Mutating an antibody Fv against a firefly CBM39 domain-containing protein

The target was a CBM39 domain-containing protein from Photinus pyralis: MVRFKLAFLFIALLLLGGRRCCELKVSAFRAYQNNFVVFEITYEGSPRSIAIRLGVDQPVLNIENVNRIESSRNKVSRHGVNLQPLHLRVGDKIYYKLFMETQDGRGNCETATESFQIQEIKILNRN

The starting binder, numbered sequentially along its heavy (HC) and light (LC) chains, was: VH: EVQLLESGGGLVRPGGSLRLSCAASEFKIEDSAMVWVRQAPGKGLEWVSAISRRRRRTYYADSVKSRFTISRDNSKNTLYLQMNSLRAEDTAVYYCARLDLDNGVIKMLWGRGTLVTVSS VL: QSVLTQPPSVSAAPGQKVAVSCSGSSSNTGGPTFSWYQQLPGTAPKLLIYDSIYRASGIPDRFSGSKSGTSATLGITGLQTGDEADYYCGTAGGNRTGQVFGGGTRLTVL

Predicted structure:
Amino acid sequence: MVRFKLAFLFIALLLLGGRRCCELKVSAFRAYQNNFVVFEITYEGSPRSIAIRLGVDQPVLNIENVNRIESSRNKVSRHGVNLQPLHLRVGDKIYYKLFMETQDGRGNCETATESFQIQEIKILNRN
Amino acid sequence: EVQLLESGGGLVRPGGSLRLSCAASEFKIEDSAMVWVRQAPGKGLEWVSAISRRRRRTYYADSVKSRFTISRDNSKNTLYLQMNSLRAEDTAVYYCARLDLDNGVIKMLWGRGTLVTVSS
Amino acid sequence: QSVLTQPPSVSAAPGQKVAVSCSGSSSNTGGPTFSWYQQLPGTAPKLLIYDSIYRASGIPDRFSGSKSGTSATLGITGLQTGDEADYYCGTAGGNRTGQVFGGGTRLTVL
């Protein structure tokens, strides 16, 4: 049917056009008792750097962490963010936005603002 | 349908104090970040103070640090701004606002404002 | 003080389009993230655009936001006399906890 074919083409065009920018996402999040959070970020392409900007219990993204990408074998970037002197608690909400810079500057992108609510705070076991 | 109603503004002499209130309806005030923004007569907007969800984190502009205190009373569903050691440059309309993220959309809802005049 | 620079005024005829610029600076990766606010005469400000490009709930699609580097633009098409207002851009400030507003732009529709 013509209507069905048009809908399929529209979905396919959106997926192709948006996938390069929208492939940047958080795949895991961990909070630690020393006010340290780790984001695992999946991405496509060959970025020069990946950044996260975040806010704690507010969508004002005033804290930034930037990792430079030397290797992309696993397509995962790990971002440790020190939130001192902010004291993390279960129930705190982390608002965040991701940014990617490419080697040639032509594939730069940013995500919409999203959030996680902290469900547990992990203990660092150092002996 | 969501409303923020400020009160407590008025005329005060330099060195005086005022307490502004912002009564919230249609949402629990503890569930959102809340901000105070002021606007001097004929001037632009200036951020003053913020309080995070669950009132554990407060923030102040340098121009008001140590003189102003933001707080909220969840049982009264009301945000406050305690203003001490007032100066002429604090003369402004003071707005409270709700700042939240709802279904991927940032929402900022403003009250109607209350006028503070600091004059000899 | 604001670190965001806006022209003090812009004007256009009803039915036309206008752009309001906002220039900032930032050491943050990807540059500033902008918001836009409308303040109609005698009223409180209202959020128009968040995350630089997304319309707030209930804002008609003739309002649009864009950014390039450290600058942002608010676009308004199909101008109406009811669009006469002050327009402010905003972003997170340099003190980690505050917000910064531009000085405002007065739009006249004539």

All structures and outcomes described here were predicted by a model, and none was measured.

Round 1 introduced LC D51P and LC Y54K. LC Asp51 had formed a salt bridge with target Lys97 and hydrogen bonds with target Thr113, while LC Tyr54 lay against target Ala112. Checked in silico, the pair looked like a large downgrade from the starting template. No reliable binding mode emerged, perhaps because proline offers neither the charge nor the hydrogen bonding of aspartate.

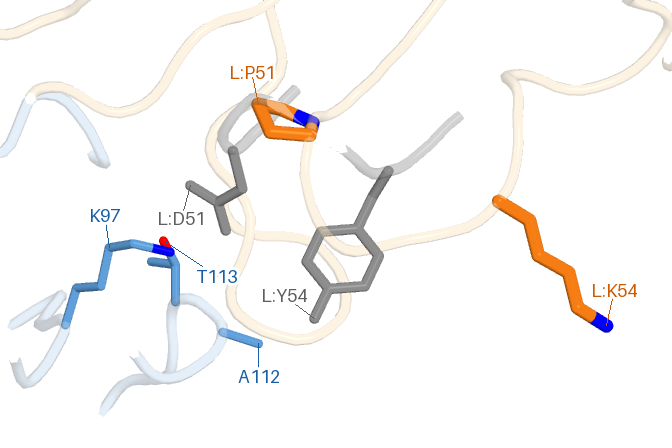
LC D51P and LC Y54K overlaid on the template pose near target Lys97, Ala112 and Thr113, with old side chains gray, new ones orange and target residues blue. In every panel, a dashed line is a polar contact in that particular model; a bond that most other predictions lack is treated as absent in the text.

Round 2 paired LC D51P with HC R57K, at an arginine that rested on target Leu86. Carrying both, the binder was predicted to interact far more weakly than the template, and again could not be placed confidently. The shared proline was the natural suspect.

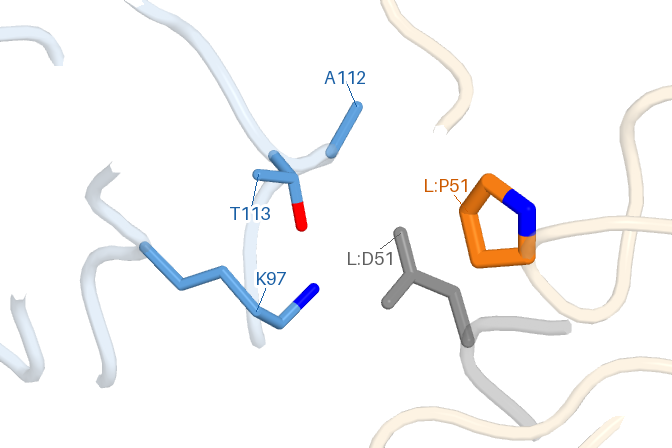
LC D51P beside target Lys97, Ala112 and Thr113.

Round 3 combined LC D51T with HC R54S, LC A92F and LC G98L. HC Arg54 had grazed target Gly91 and Gln117, and LC Ala92 and LC Gly98 had brushed target Val60. Predicted binding worsened. HC Ser54 hydrogen-bonded to target Asp57 and both enlarged LC residues packed against target Val60, but LC Thr51 lost the aspartate's salt bridge and hydrogen bonds, which may have outweighed these gains.

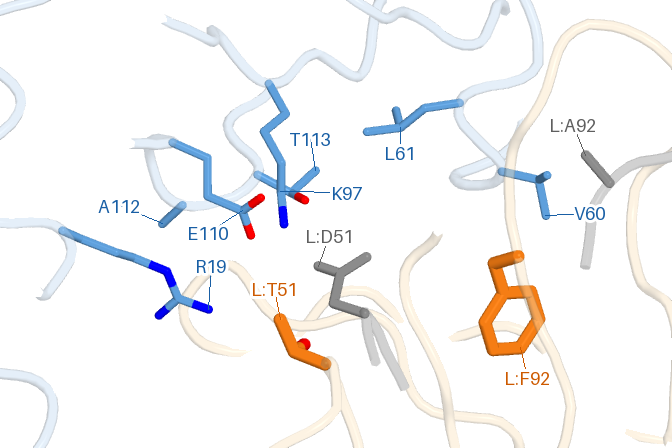
LC D51T and LC A92F with target Val60, Leu61, Lys97 and Thr113.

Round 4 made LC D51R, opposite target Lys97, and HC L99I, at a leucine lying on target Pro59. In silico this was a severe downgrade, with no dependable pose. Facing a lysine with arginine plausibly turned attraction into repulsion.

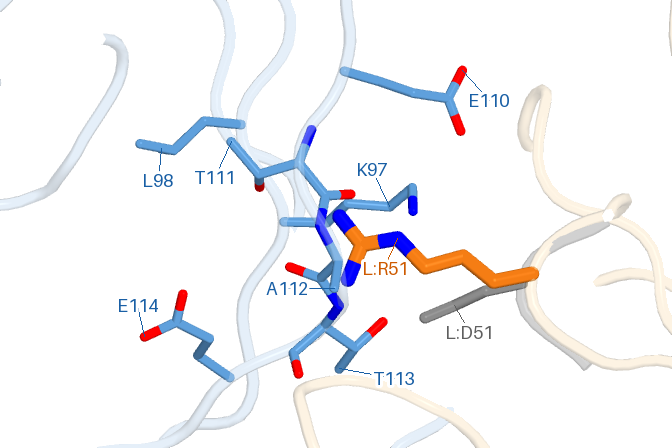
LC D51R overlaid on the template pose near target Lys97, Glu110 and Thr113.

Round 5 made HC Y59K, L99Y, D100I and L101R. HC Tyr59 had contacted target Gln58, HC Leu99 target Pro59, and HC Leu101 target Tyr95 and Thr113 through Ser115; HC Asp100 was peripheral. With these mutations, the modelled interaction was far weaker than the template's. No trustworthy pose remained to explain it, although two packing residues had become charged.

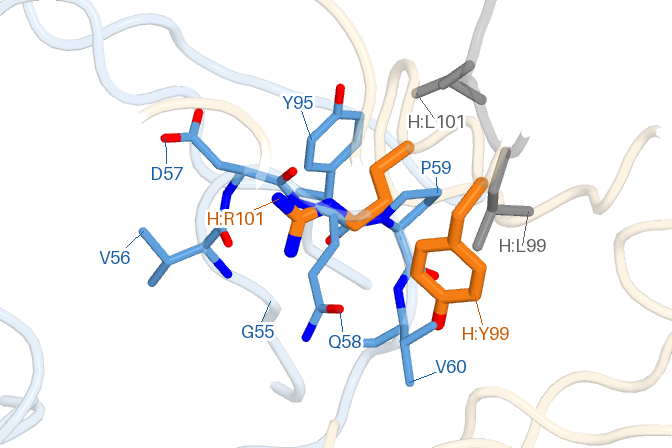
HC L101R and HC L99Y overlaid on the template pose near target Gln58, Pro59 and Tyr95.

Round 6 tested LC N28L and LC T29S. LC Asn28 had leaned on target Arg53 and Glu64, while LC Thr29 hydrogen-bonded to both and touched target Ala51 and Glu101. Computed binding declined. Each replacement kept contact only with target Arg53, suggesting that the links to target Glu64, or the packing of threonine's methyl group, had been useful.

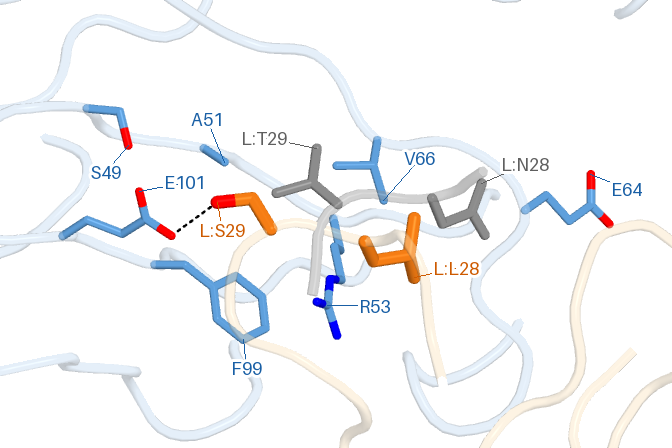
LC T29S and LC N28L with target Ala51, Arg53, Glu64 and Glu101.

Round 7 changed the same threonine with LC T29L and added LC T97V, at a residue that skimmed target Asn62. The computational check indicated a large downgrade and gave no convincing pose. Leucine may have been too bulky for a site that threonine filled and serine underfilled.

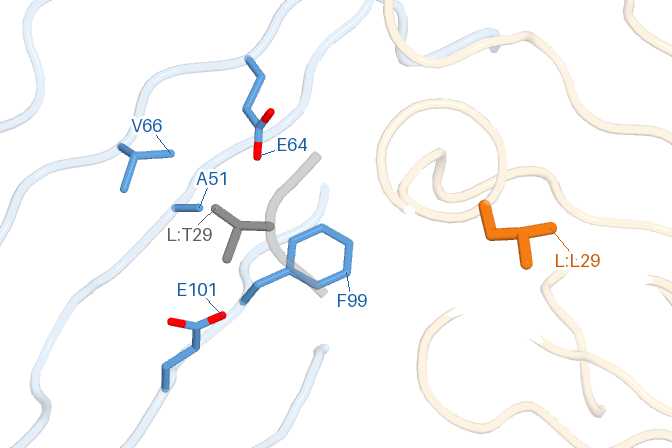
LC T29L overlaid on the template pose near target Ala51, Glu64 and Glu101.

Round 8 introduced HC A33S and HC R53H. HC Ala33 had touched target Gln58, and HC Arg53 had salt-bridged target Asp57 while sitting near the like charge of target Lys93. Carrying the pair, the binder was predicted to interact more strongly, and it became the template. HC Ser33 retained its contact, HC His53 packed against target Lys93, and LC Gly30 and LC Arg96 gained hydrogen bonds. Histidine, being mostly neutral, may have eased repulsion, though neither mutation was tested alone.

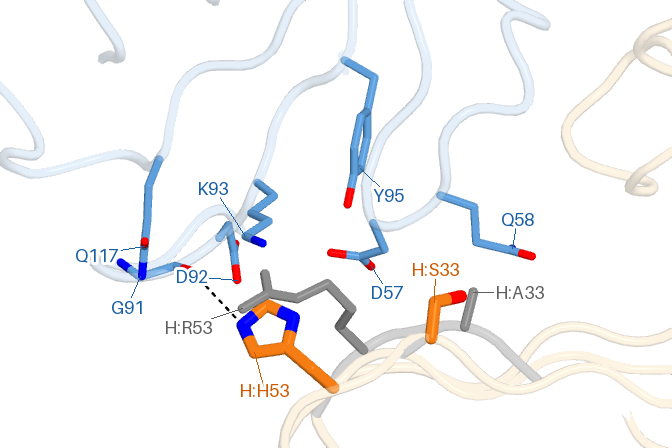
HC R53H and HC A33S with target Asp57, Gln58 and Lys93.

Round 9 made LC G31F and LC G94D. The backbone of LC Gly31 had hydrogen-bonded to target Arg53, whereas LC Gly94 had no consistent partner. Predicted binding fell sharply. LC Phe31 reached target Ala51, Phe99 and Glu101, but the pose moved and LC Asn28 and LC Thr29 lost packing. The ring apparently competed with its neighbors for one surface.

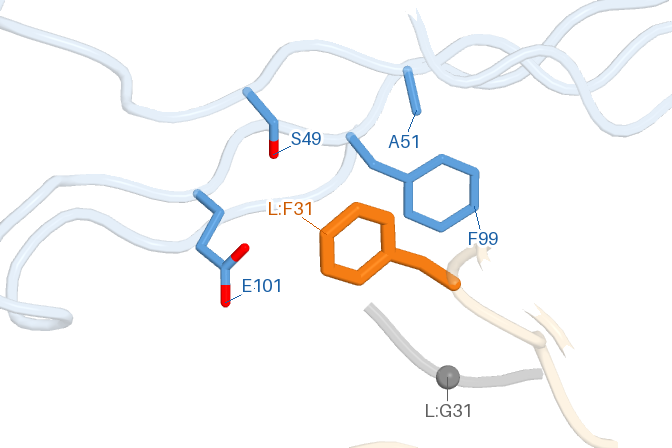
LC G31F with target Ala51, Phe99 and Glu101.

Round 10 repeated LC G31F and LC G94D alongside LC G30R and HC L99H. LC Gly30 had made a backbone hydrogen bond to target Glu101, and HC Leu99 still lay on target Pro59. Checked in silico, the set looked like an upgrade, and all four entered the template. LC Arg30 salt-bridged target Glu101, LC Phe31 covered target Ala51, Val66 and Phe99, and both backbones bonded to target Glu64. HC His99 stayed on target Pro59, and LC Asp94 found no lasting contact. The contrast with round 9 implicated LC G30R, HC L99H or both; the arginine plausibly anchored the loop so that the ring fitted.

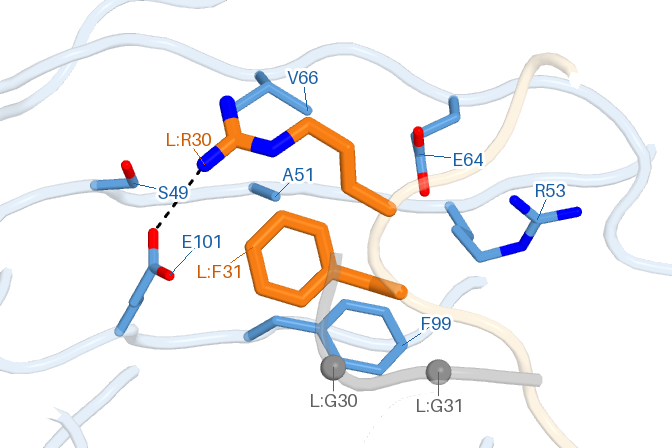
LC G31F and LC G30R with target Ala51, Glu64, Val66, Phe99 and Glu101.

Round 11 combined HC R57K, Y59N and L101Y with LC F31Q, at the new ring. HC Arg57 by now salt-bridged target Asp57 and Asp92, HC Tyr59 engaged target Val56 and Gln58, and HC Leu101 lay on target Tyr95, Thr113 and Glu114. This binder's computed interaction was much weaker than the template's. HC Tyr101 found packing in a shifted pose, but the salt bridges of HC Arg57 and LC Arg30 vanished. Polar glutamine was probably also a poor cover for the hydrophobic patch.

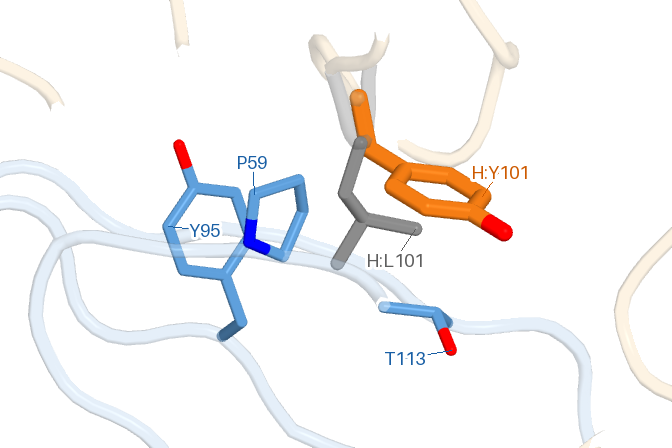
HC L101Y near target Pro59, Tyr95 and Thr113, with the old binder overlaid on the new pose.

Round 12 made HC S52D with LC F31V, Y54L and G98N. Besides the ring on its patch, these replaced a serine against target Asp57 and residues lightly touching target Ala112 and Val60. Expected binding worsened greatly, and the pose was uncertain. Opposed aspartates and the loss of aromatic surface were both possible causes.

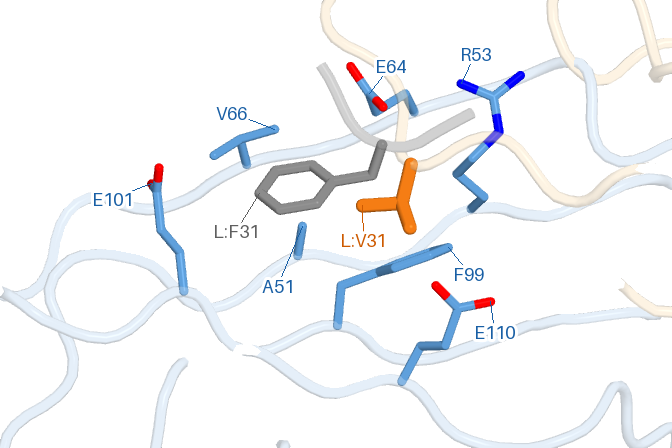
LC F31V overlaid on the template pose near target Ala51, Val66 and Phe99.

Round 13 tested HC R56L and LC D51L. HC Arg56 had salt-bridged target Asp92, close to target Arg89, and LC Asp51 had touched target Lys97 and hydrogen-bonded to target Thr113. In silico the pair was a steep downgrade, without a reliable placement. The leucines presumably could not satisfy these polar partners.

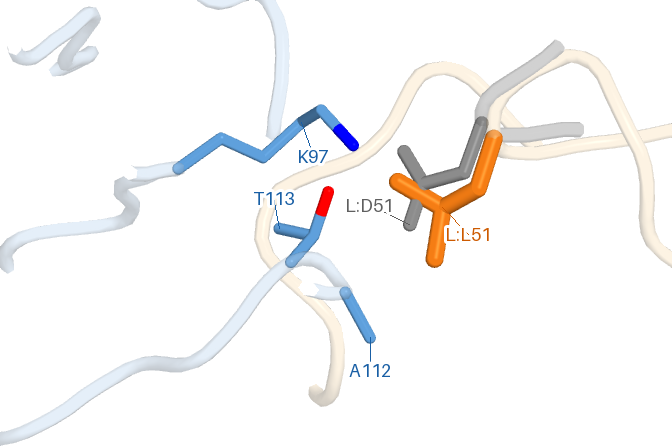
LC D51L overlaid on the template pose near target Lys97, Ala112 and Thr113.

Round 14 altered the same arginine with HC R56D, and the ring over target Phe99 with LC F31Y. So changed, the binder was predicted to hold the target far more weakly than the template did. The pose shifted, and HC Asp56 made no stable contact, as might be expected of an acid near target Asp92. LC Tyr31 hydrogen-bonded to target Glu101 but left target Val66, so its hydroxyl may have repositioned the ring.

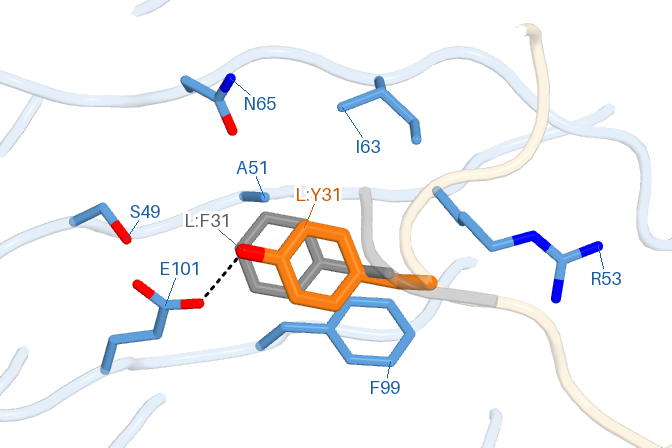
LC F31Y with target Ala51, Ile63, Phe99 and Glu101.

Round 15 made HC S33L, R56M and D100L with LC N28D. HC Ser33 had contacted target Gln58 and HC Arg56 target Asp92, while the other two only grazed target Pro59 and Glu64. Modelled binding dropped steeply. HC Leu33 reached target Val60 in a displaced pose, and HC Met56 lacked a steady partner. Losing the arginine's charge again seemed a likely contributor.

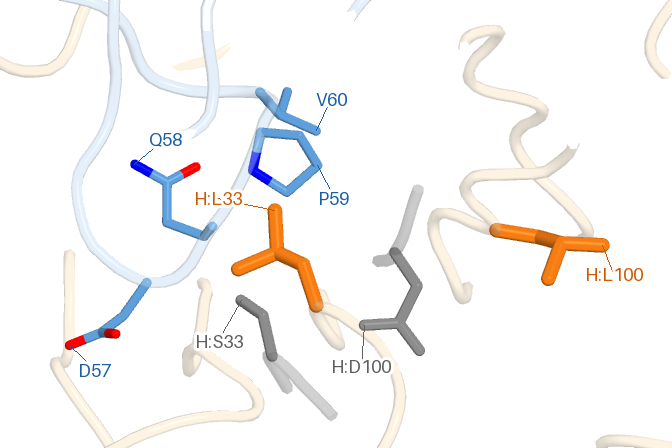
HC S33L and HC D100L with target Gln58, Pro59 and Val60.

Round 16 introduced LC F31I, on the hydrophobic patch, and LC A92L, at an alanine against target Leu61 and Asn62. The computational check showed a major downgrade and no credible pose. Branched isoleucine may have failed to mimic a flat ring, or leucine may have crowded the alanine's site.

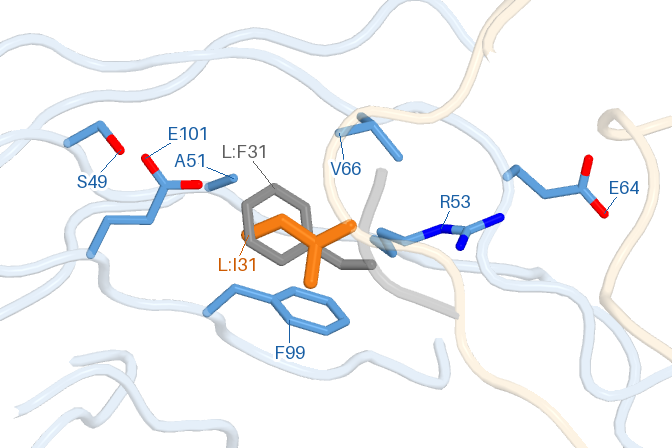
LC F31I with target Ala51, Val66 and Phe99.

Round 17 made HC H53Y and HC D100Y. In this template HC His53 rested on target Asp57, and HC Asp100 scarcely reached target Pro59. Carrying both tyrosines, the binder had a stronger predicted interaction and replaced the template. HC Tyr53 packed against target Lys93 and hydrogen-bonded to target Gln117, while HC Tyr100 stayed marginal. HC Gly104 gained a backbone bond to target Thr113 as LC Asp51 lost its bonds there, and HC Ile106 met target Pro59. A neutral ring beside lysine offered the more direct explanation, but HC Tyr100 could have helped by reshaping its loop.

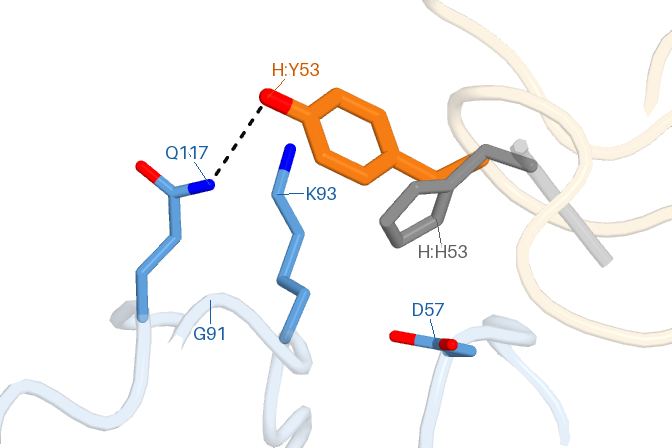
HC H53Y with target Asp57, Lys93 and Gln117.

This was the best design overall, predicted to bind far better than the start and with a confidently modelled interface. It carried HC A33S, R53Y, L99H and D100Y, and LC G30R, G31F and G94D: VH: EVQLLESGGGLVRPGGSLRLSCAASEFKIEDSSMVWVRQAPGKGLEWVSAISYRRRRTYYADSVKSRFTISRDNSKNTLYLQMNSLRAEDTAVYYCARHYLDNGVIKMLWGRGTLVTVSS VL: QSVLTQPPSVSAAPGQKVAVSCSGSSSNTRFPTFSWYQQLPGTAPKLLIYDSIYRASGIPDRFSGSKSGTSATLGITGLQTGDEADYYCGTAGDNRTGQVFGGGTRLTVL

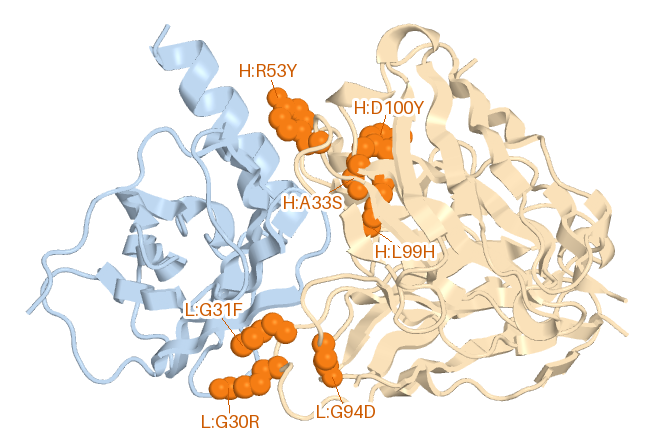
The final complex, with the target pale blue, the binder pale orange and side chains differing from the start as orange spheres.

Because mutations always came in groups, the preferences at single positions remained inferences. The predictions favored matched charges: HC Arg56 and HC Arg57 against target Asp57 and Asp92, LC Asp51 against target Lys97, and LC Arg30 against target Glu101. They favored LC Phe31 over target Ala51, Val66 and Phe99, though only when accompanied by LC Arg30 and HC His99, the latter resting on target Pro59. They also favored an uncharged aromatic at HC position 53 beside target Lys93, and retained HC Tyr59 on target Gln58 and HC Leu101 on target Tyr95. They disfavored designs that removed or reversed the charge of LC Asp51 or HC Arg56, replaced the settled LC Phe31 even with tyrosine, or enlarged LC Ala92. Added local contacts generally did not rescue predicted binding when established salt bridges were lost.